Substitutions in a minibinder against a Janthinobacterium DUF2059 protein

The target was a DUF2059 domain-containing protein from Janthinobacterium.

Target sequence: MQAGKYYPTTLPALALCVTLACSGGNAMAQAADKAAPQASSAARHGKVKPADTANLVSHLRRVITDETNDTPPRVLNAFVAKYQQRALDAGIDDLDRQTQYVLLALYTSGKAMEQPQFIAMMKNPPASLDAFYDALHALPNTVWEAGPPLWDAQAK

Starting binder sequence: MSEEVERIIDALLEDLQEESREVREAAKGGSPEEKKKARRYQALAFLDYIELAFILRRIAKALS

In silico complex, binder last:
Amino acid sequence: MQAGKYYPTTLPALALCVTLACSGGNAMAQAADKAAPQASSAARHGKVKPADTANLVSHLRRVITDETNDTPPRVLNAFVAKYQQRALDAGIDDLDRQTQYVLLALYTSGKAMEQPQFIAMMKNPPASLDAFYDALHALPNTVWEAGPPLWDAQAK
Amino acid sequence: MSEEVERIIDALLEDLQEESREVREAAKGGSPEEKKKARRYQALAFLDYIELAFILRRIAKALS
């Protein structure tokens, strides 16, 4: 209940739109992709290349522009490289899922990735963006609130 | 067709970025709990944006 403070309506409306779109037919028709490969061992995907990190940083700067501008460039690049590599080690090898993974890391200074519920989910991460999005959204608030955003840790 | 979808996606992002800025400003005088809640909403909203942009591009391709 948020009676004392009025937040703008775009954030709730955006969440509603995504929920309707995800549930409208995508999730139900595509639910049976459980034929998971048995060899989900991490560290089989190689090293993240500098160009891949630069691409992800550029994407993040476009999406969370003010927040990345509040983060020193060298700190941002090092942080993104670190968590992009961790995502890749866990089998998250596409730009869209890596963006969501690193976004959660940025908003929690990486503390979300230390939480048991996140670790458990990442033992067999969903292969599609839709399913990965759903899994992240299902994480408890304690994961989402595990630490301050990176740019707040840099502020005075 | 695909230009129109990209314009919609860009407009959505601009609106979200402006709203996020307003939420951050409104939270400055707030309690630690209010600030934490605002940051969680912002993170979820941008995560929602990424999924929505992906869905919209997929729908636009299917309709072309």

Every structure and outcome below was computed, and none was measured in a lab.

Trial 1 made F54Y in the binder's second helix, a predicted winner for binding. Both rings lay against target Leu129, so the local contacts did not explain the gain, although binder Tyr41 newly reached target Leu11. This design became the template, the best so far and the base for further substitutions.

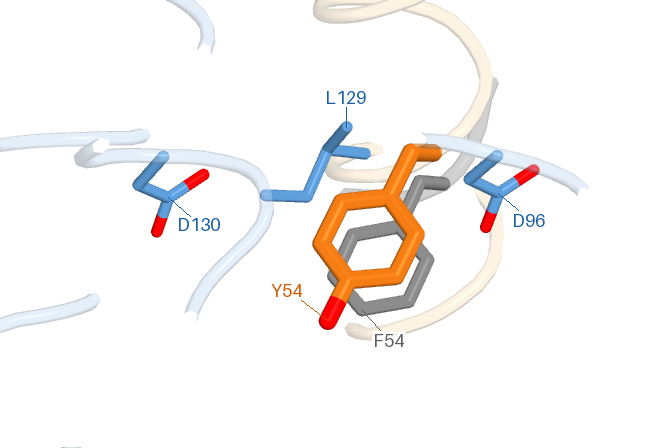
F54Y, with the old side chain in gray, the new one in orange, and target Asp96, Leu129 and Asp130 in blue. These views use one predicted model apiece and draw its polar contacts as dashes; the text counts only contacts that most of the models share.

Trial 2 paired E22Y with R58Q, and the predicted affinity roughly equaled the template's. Binder position 22, in the first helix, had no lasting contact either way. In the second helix, position 58 exchanged a salt bridge to target Asp130 for contact with target Ala32, suggesting that the bridge was dispensable. Neither substitution was kept.

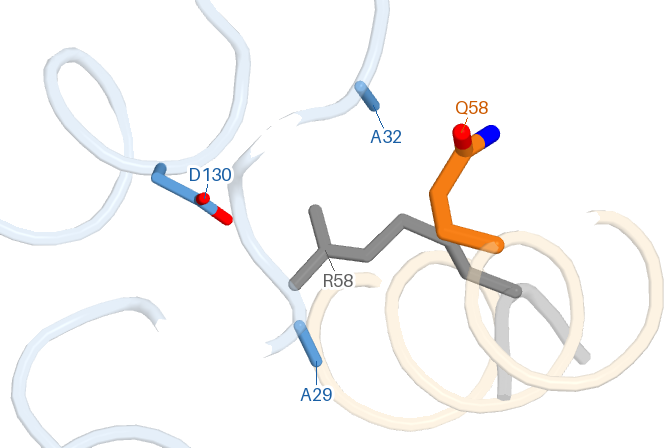
R58Q with target Ala29, Ala32 and Asp130.

In trial 3, modeling suggested that with E22Q the binder retained its affinity. Glutamine, like glutamate and tyrosine, found no regular partner on the target, which probably made the choice unimportant. The template stayed as it was.

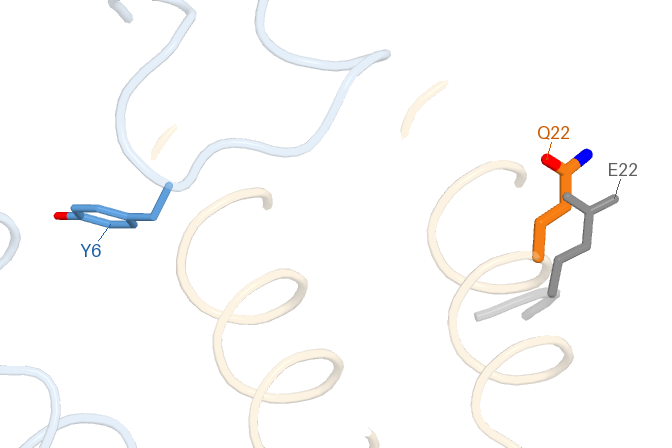
E22Q with target Tyr6.

For trial 4, Q17E with L47V, the call was much weaker predicted binding, and both were dropped. Binder Gln17, in the first helix, had hydrogen-bonded to target Thr65 and the backbone of target Arg62 and Val63. Binder Leu47, in the second, had nestled among target Gln100, Leu103, Tyr133, Leu136 and Trp144. The variant could not be placed reliably, leaving its contacts unknown. Glutamate lacks glutamine's hydrogen bond donor and valine is shorter than leucine, so either could have been responsible.

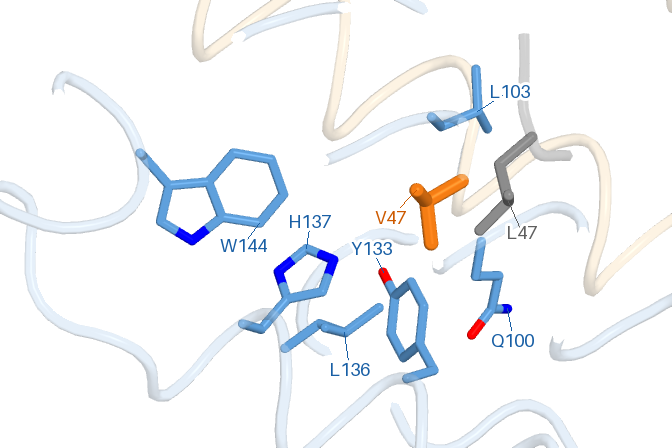
L47V with target Gln100, Leu103, Tyr133, Leu136 and Trp144.

Trial 5 combined K37R and E51Y in the second helix, a winning pair for predicted binding. Binder position 37 only grazed target Glu145 before and after. Binder Glu51 had sat close to the like charge of target Asp130, whereas Tyr51 hydrogen-bonded to it, kept contact with target Tyr133 and added target Cys17 and Leu129. Replacing repulsion with a hydrogen bond and broader packing seemed the likelier cause, though neither substitution was tested alone. Both entered the template.

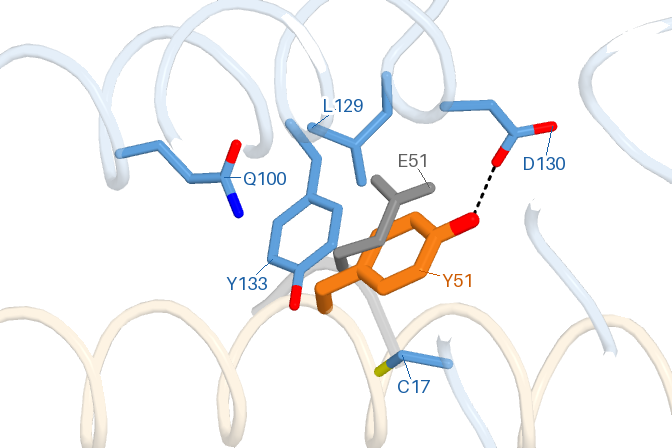
E51Y with target Cys17, Leu129, Asp130 and Tyr133.

In trial 6, the computed affinity with R58K about matched the template's. Binder Lys58 lost the salt bridge to target Asp130 and settled on no other partner, again suggesting that the bridge added little. Arginine stayed.

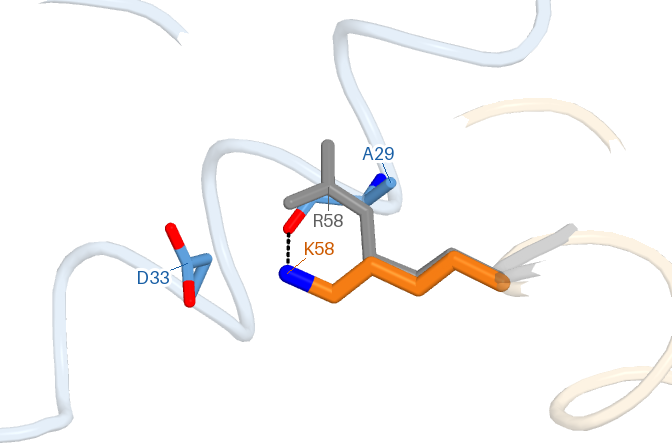
R58K, with the old binder overlaid on the new pose, beside target Ala29 and Asp33.

Trial 7 made R39V in the second helix, and modeling suggested that affinity held. Valine gave up the salt bridge to target Asp152, stayed against target Pro149 and added target Tyr107, perhaps an even exchange. It was not carried forward.

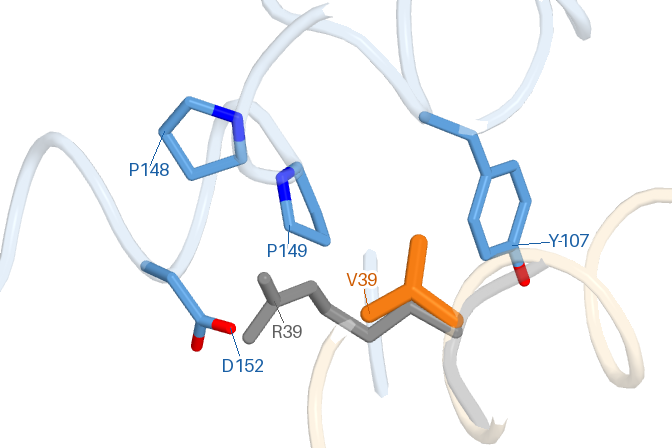
R39V with target Tyr107, Pro149 and Asp152.

For trial 8, A43I in the second helix, predicted binding weakened relative to the template. Isoleucine met target Tyr107 and Trp144 as alanine had, but binder Leu47 lost target Tyr133 and Leu136, and binder Arg39 lost its salt bridge. The branched side chain may have propped the helix away from the target. Alanine stayed.

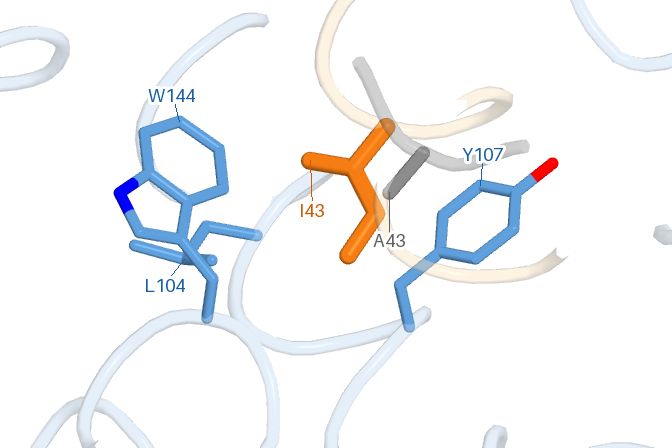
A43I with target Leu104, Tyr107 and Trp144.

Trial 9 joined R21H and R40S, a predicted loser by a wide margin. In the binder's first helix, Arg21 had formed a salt bridge with target Asp66, which histidine hardly reached. In its second, Arg40 had lain along target Asn141, Trp144 and Glu145, pairing with the glutamate's charge, while serine kept only Trp144. Binder Leu47 also lost target Leu103. The missing charge pairs probably mattered, but the two effects could not be separated. Both substitutions were discarded.

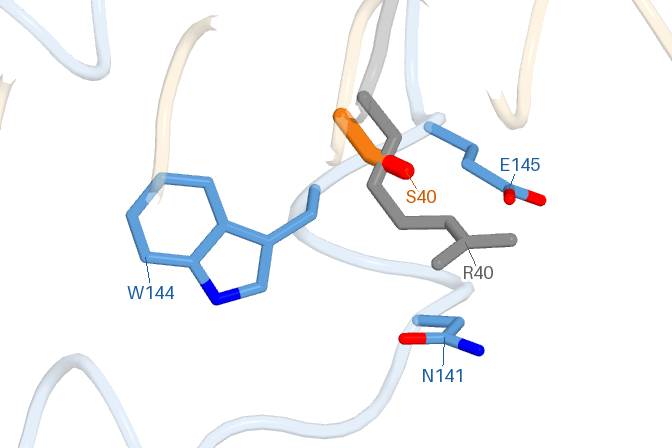
R40S with target Asn141, Trp144 and Glu145.

In trial 10, D10Q in the first helix gave an expected affinity level with the template's. The salt bridge to target Arg62 disappeared, while binder Leu16 picked up target Leu11. This bridge appeared minor or easily offset, and the template was unchanged.

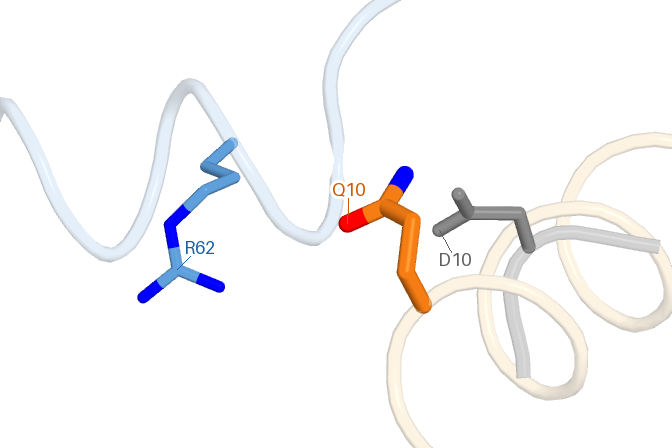
D10Q with target Arg62.

Trial 11 introduced Q42D and A43R in the second helix, and modeling suggested a large loss of affinity. Binder Gln42 had rested on target Tyr107, whereas Asp42 sat near the like charge of target Glu67. Binder Arg43 hydrogen-bonded to the backbone of target Tyr107, Trp144 and Gly147, but the binder shifted and its Arg24 lost a salt bridge to target Asp70. Repulsion, crowding or both may have outweighed the new bonds. Neither substitution was kept.

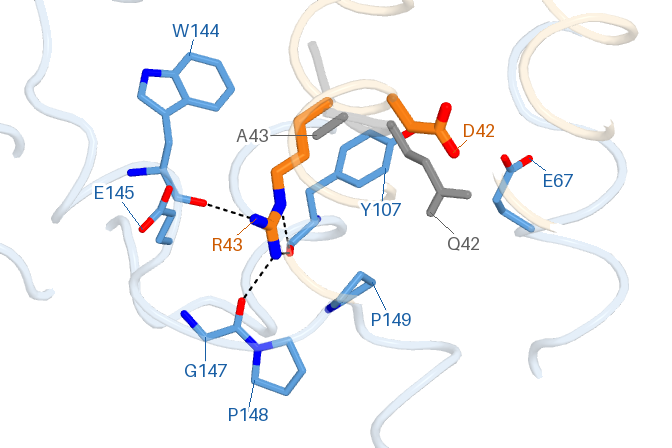
Q42D and A43R with target Glu67, Tyr107, Trp144 and Gly147.

For trial 12, A43E, the prediction was binding far weaker than the template's. Glutamate still lay against target Tyr107 and Trp144, but binder Phe46 lost target Leu103 and binder Leu47 lost target Leu136. Together with isoleucine and arginine, this suggested too little room for a larger side chain, with burial of a charge a possible further cost. Alanine again stayed.

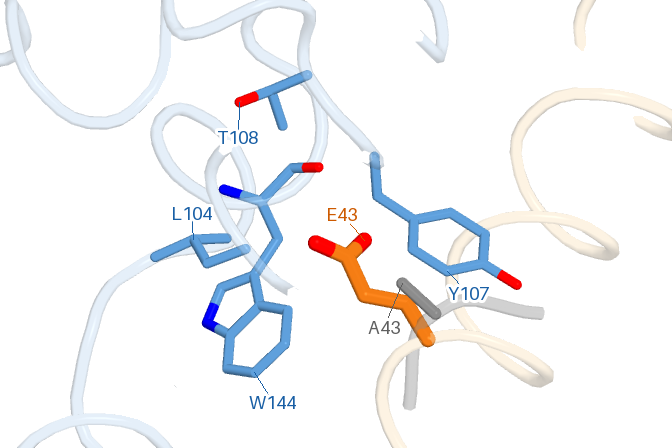
A43E with target Leu104, Tyr107, Thr108 and Trp144.

Trial 13 made D48L in the second helix, which was neutral for predicted binding. Aspartate had hydrogen-bonded to target Tyr133 and His137. Leucine lost those bonds but kept packing against target Leu14 and Tyr133 and added target Val18, while binder Tyr51 and Arg58 lost their polar links to target Asp130. Nonpolar contact may have made up the difference. The template kept aspartate.

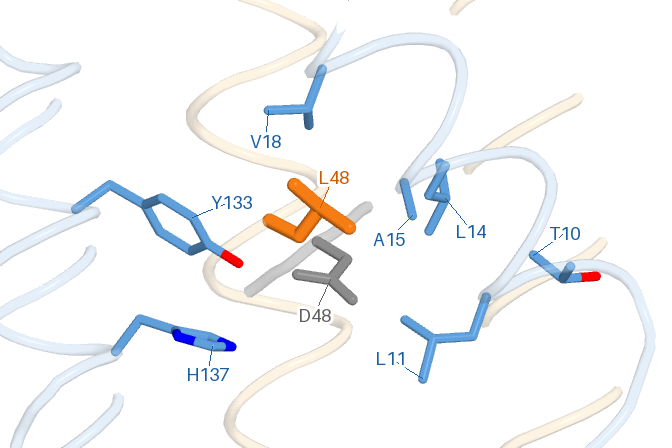
D48L with target Leu14, Val18, Tyr133 and His137.

In trial 14, the modeled affinity conferred by I50L exceeded the template's. Isoleucine, in the second helix, had touched target Thr99, and leucine reached target Val63 as well. Binder Glu19 also gained a hydrogen bond to the backbone of target Thr10. Leucine branches farther from the backbone and favors helices, either of which could have improved the fit. The template took on I50L.

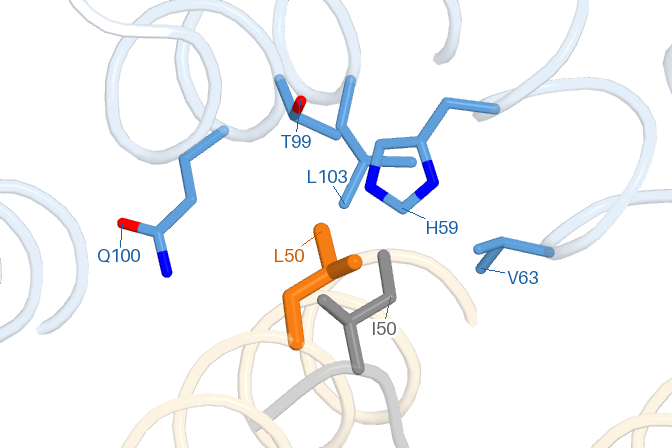
I50L with target His59, Val63, Thr99 and Gln100.

Trial 15 combined A43G and Y49F in the second helix, and modeling suggested that the binder retained its affinity. Binder Gly43 only brushed target Tyr107 and Trp144, and the binder moved on the target, while Phe49 lay on target Val63 as tyrosine had. Shrinking position 43 seemed better tolerated than enlarging it, at least in this pairing. Neither substitution was adopted.

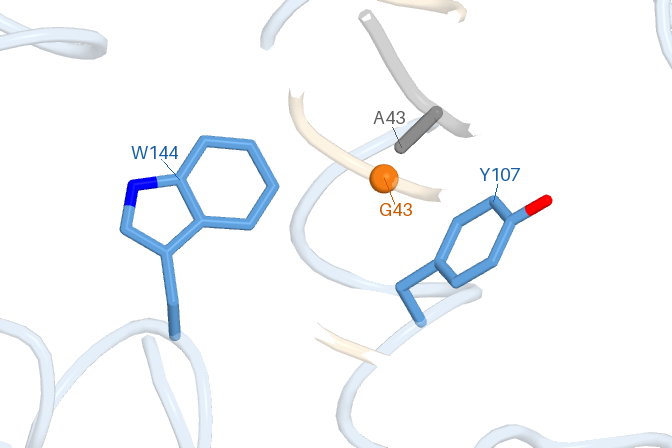
A43G with target Tyr107 and Trp144.

For trial 16, F46W with L50I, the call was weaker predicted binding. In the second helix, binder Trp46 kept phenylalanine's contacts with target Val63, Ile64, Leu103 and Tyr107 and added a hydrogen bond to Tyr107. Binder Ile50 kept target Val63 and Thr99 and added target Gln100. These contacts did not explain the decline. Undoing I50L might have been enough, so tryptophan's own effect remained unclear. Both were dropped.

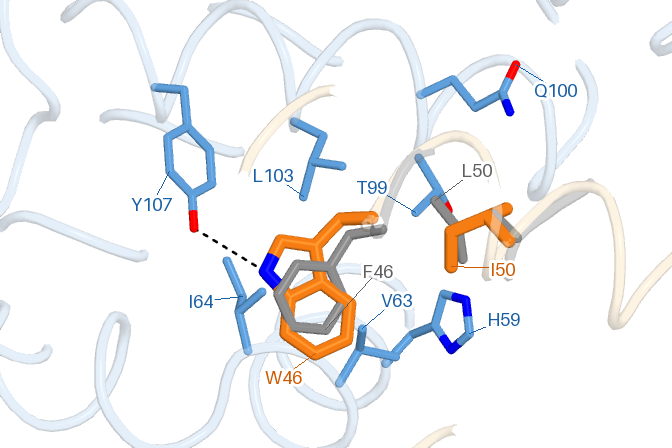
F46W and L50I with target Val63, Ile64, Thr99, Leu103 and Tyr107.

Trial 17 paired R37I with Y54R, a neutral combination for predicted binding. Binder position 37 lost its faint contacts, while Arg54 stayed on target Leu129 and formed a salt bridge with target Asp96. Binder Asp10 lost its bridge to target Arg62, so small gains and losses may have canceled. The template stood.

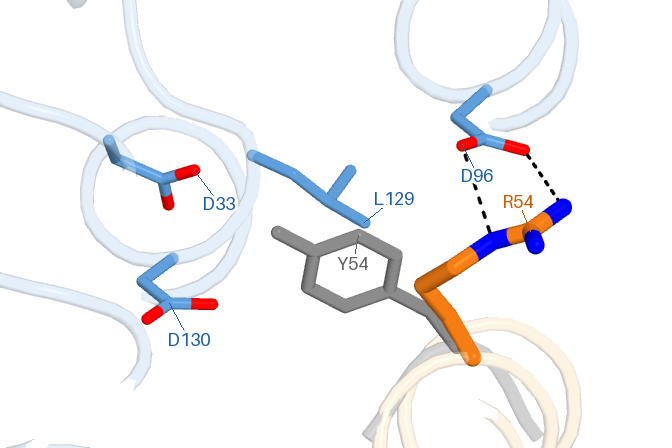
Y54R with target Asp96, Leu129 and Asp130.

In trial 18, the computed affinity with R37K and L47W trailed the template's by a long way. Binder Lys37 made no persistent contact. Binder Trp47 kept leucine's partners, added target His137 and hydrogen-bonded to target Gln100, but binder Phe46 lost target Leu103 and binder Asp48 lost its hydrogen bond to His137. The large ring plausibly overfilled the pocket, although R37K could also have contributed. Neither was kept.

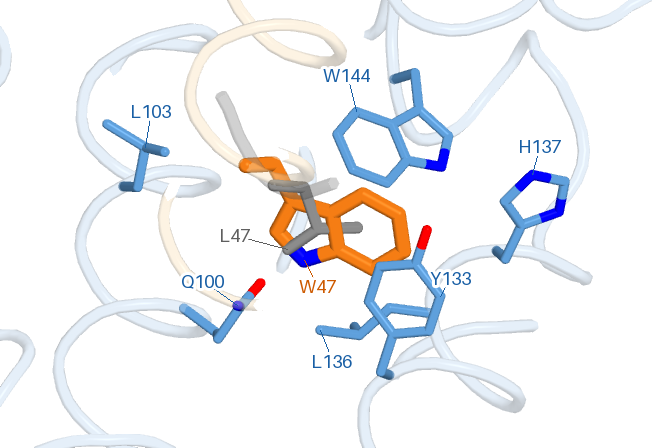
L47W with target Gln100, Leu103, Tyr133, His137 and Trp144.

In trial 19, modeling suggested that R58L left affinity about the same. Leucine touched target Met28 in place of arginine's contact with target Ala29 and salt bridge to target Asp130. As with glutamine and lysine, the position appeared tolerant, and the template was unchanged.

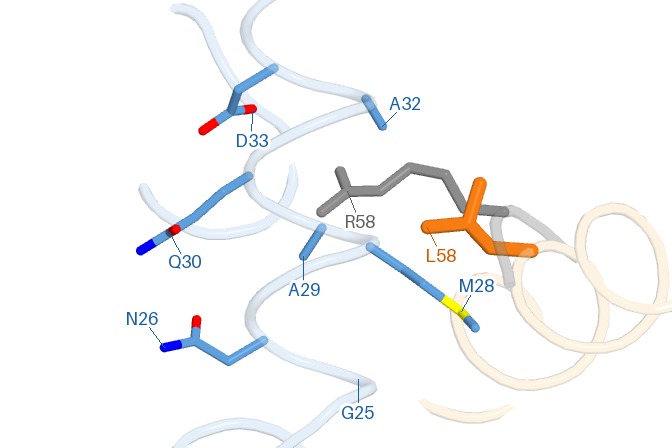
R58L with target Met28, Ala29 and Ala32.

The best design overall carried K37R, I50L, E51Y and F54Y. It was predicted to bind far better than the starting binder, with a confidently modeled interface.

Final binder sequence: MSEEVERIIDALLEDLQEESREVREAAKGGSPEEKKRARRYQALAFLDYLYLAYILRRIAKALS

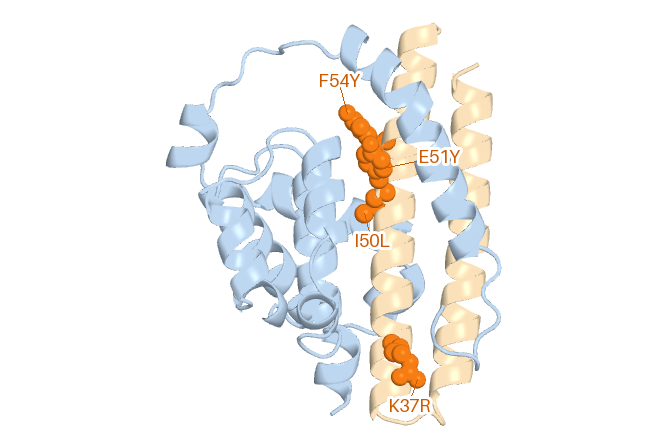
The whole final complex, with the target in pale blue, the binder in pale orange and the side chains that differ from the start as orange spheres.

Against this target, the predictions favored a closely fitted, mostly nonpolar face on the binder's second helix. That meant a small residue at 43 against target Tyr107 and Trp144, phenylalanine at 46 and leucine at 50 beside target Val63, and leucine at 47 among target Leu103, Tyr133, Leu136 and Trp144. They also favored tyrosine over phenylalanine at binder position 54 and, in a trial shared with K37R, tyrosine over glutamate at 51, next to target Asp130.

Around that core, the favored designs kept binder Gln17 bonded to the target backbone and binder Arg21 and Arg40 paired with target Asp66 and Glu145, although each was changed only alongside another substitution. Binder positions 10, 22, 39, 48 and 58 tolerated the replacements tried, so a salt bridge or hydrogen bond did not by itself mark a position as important. The predictions argued against bulk or charge at binder position 43 and, on the less certain evidence of paired substitutions, against resizing Leu47 or placing an acid at 17 or 42.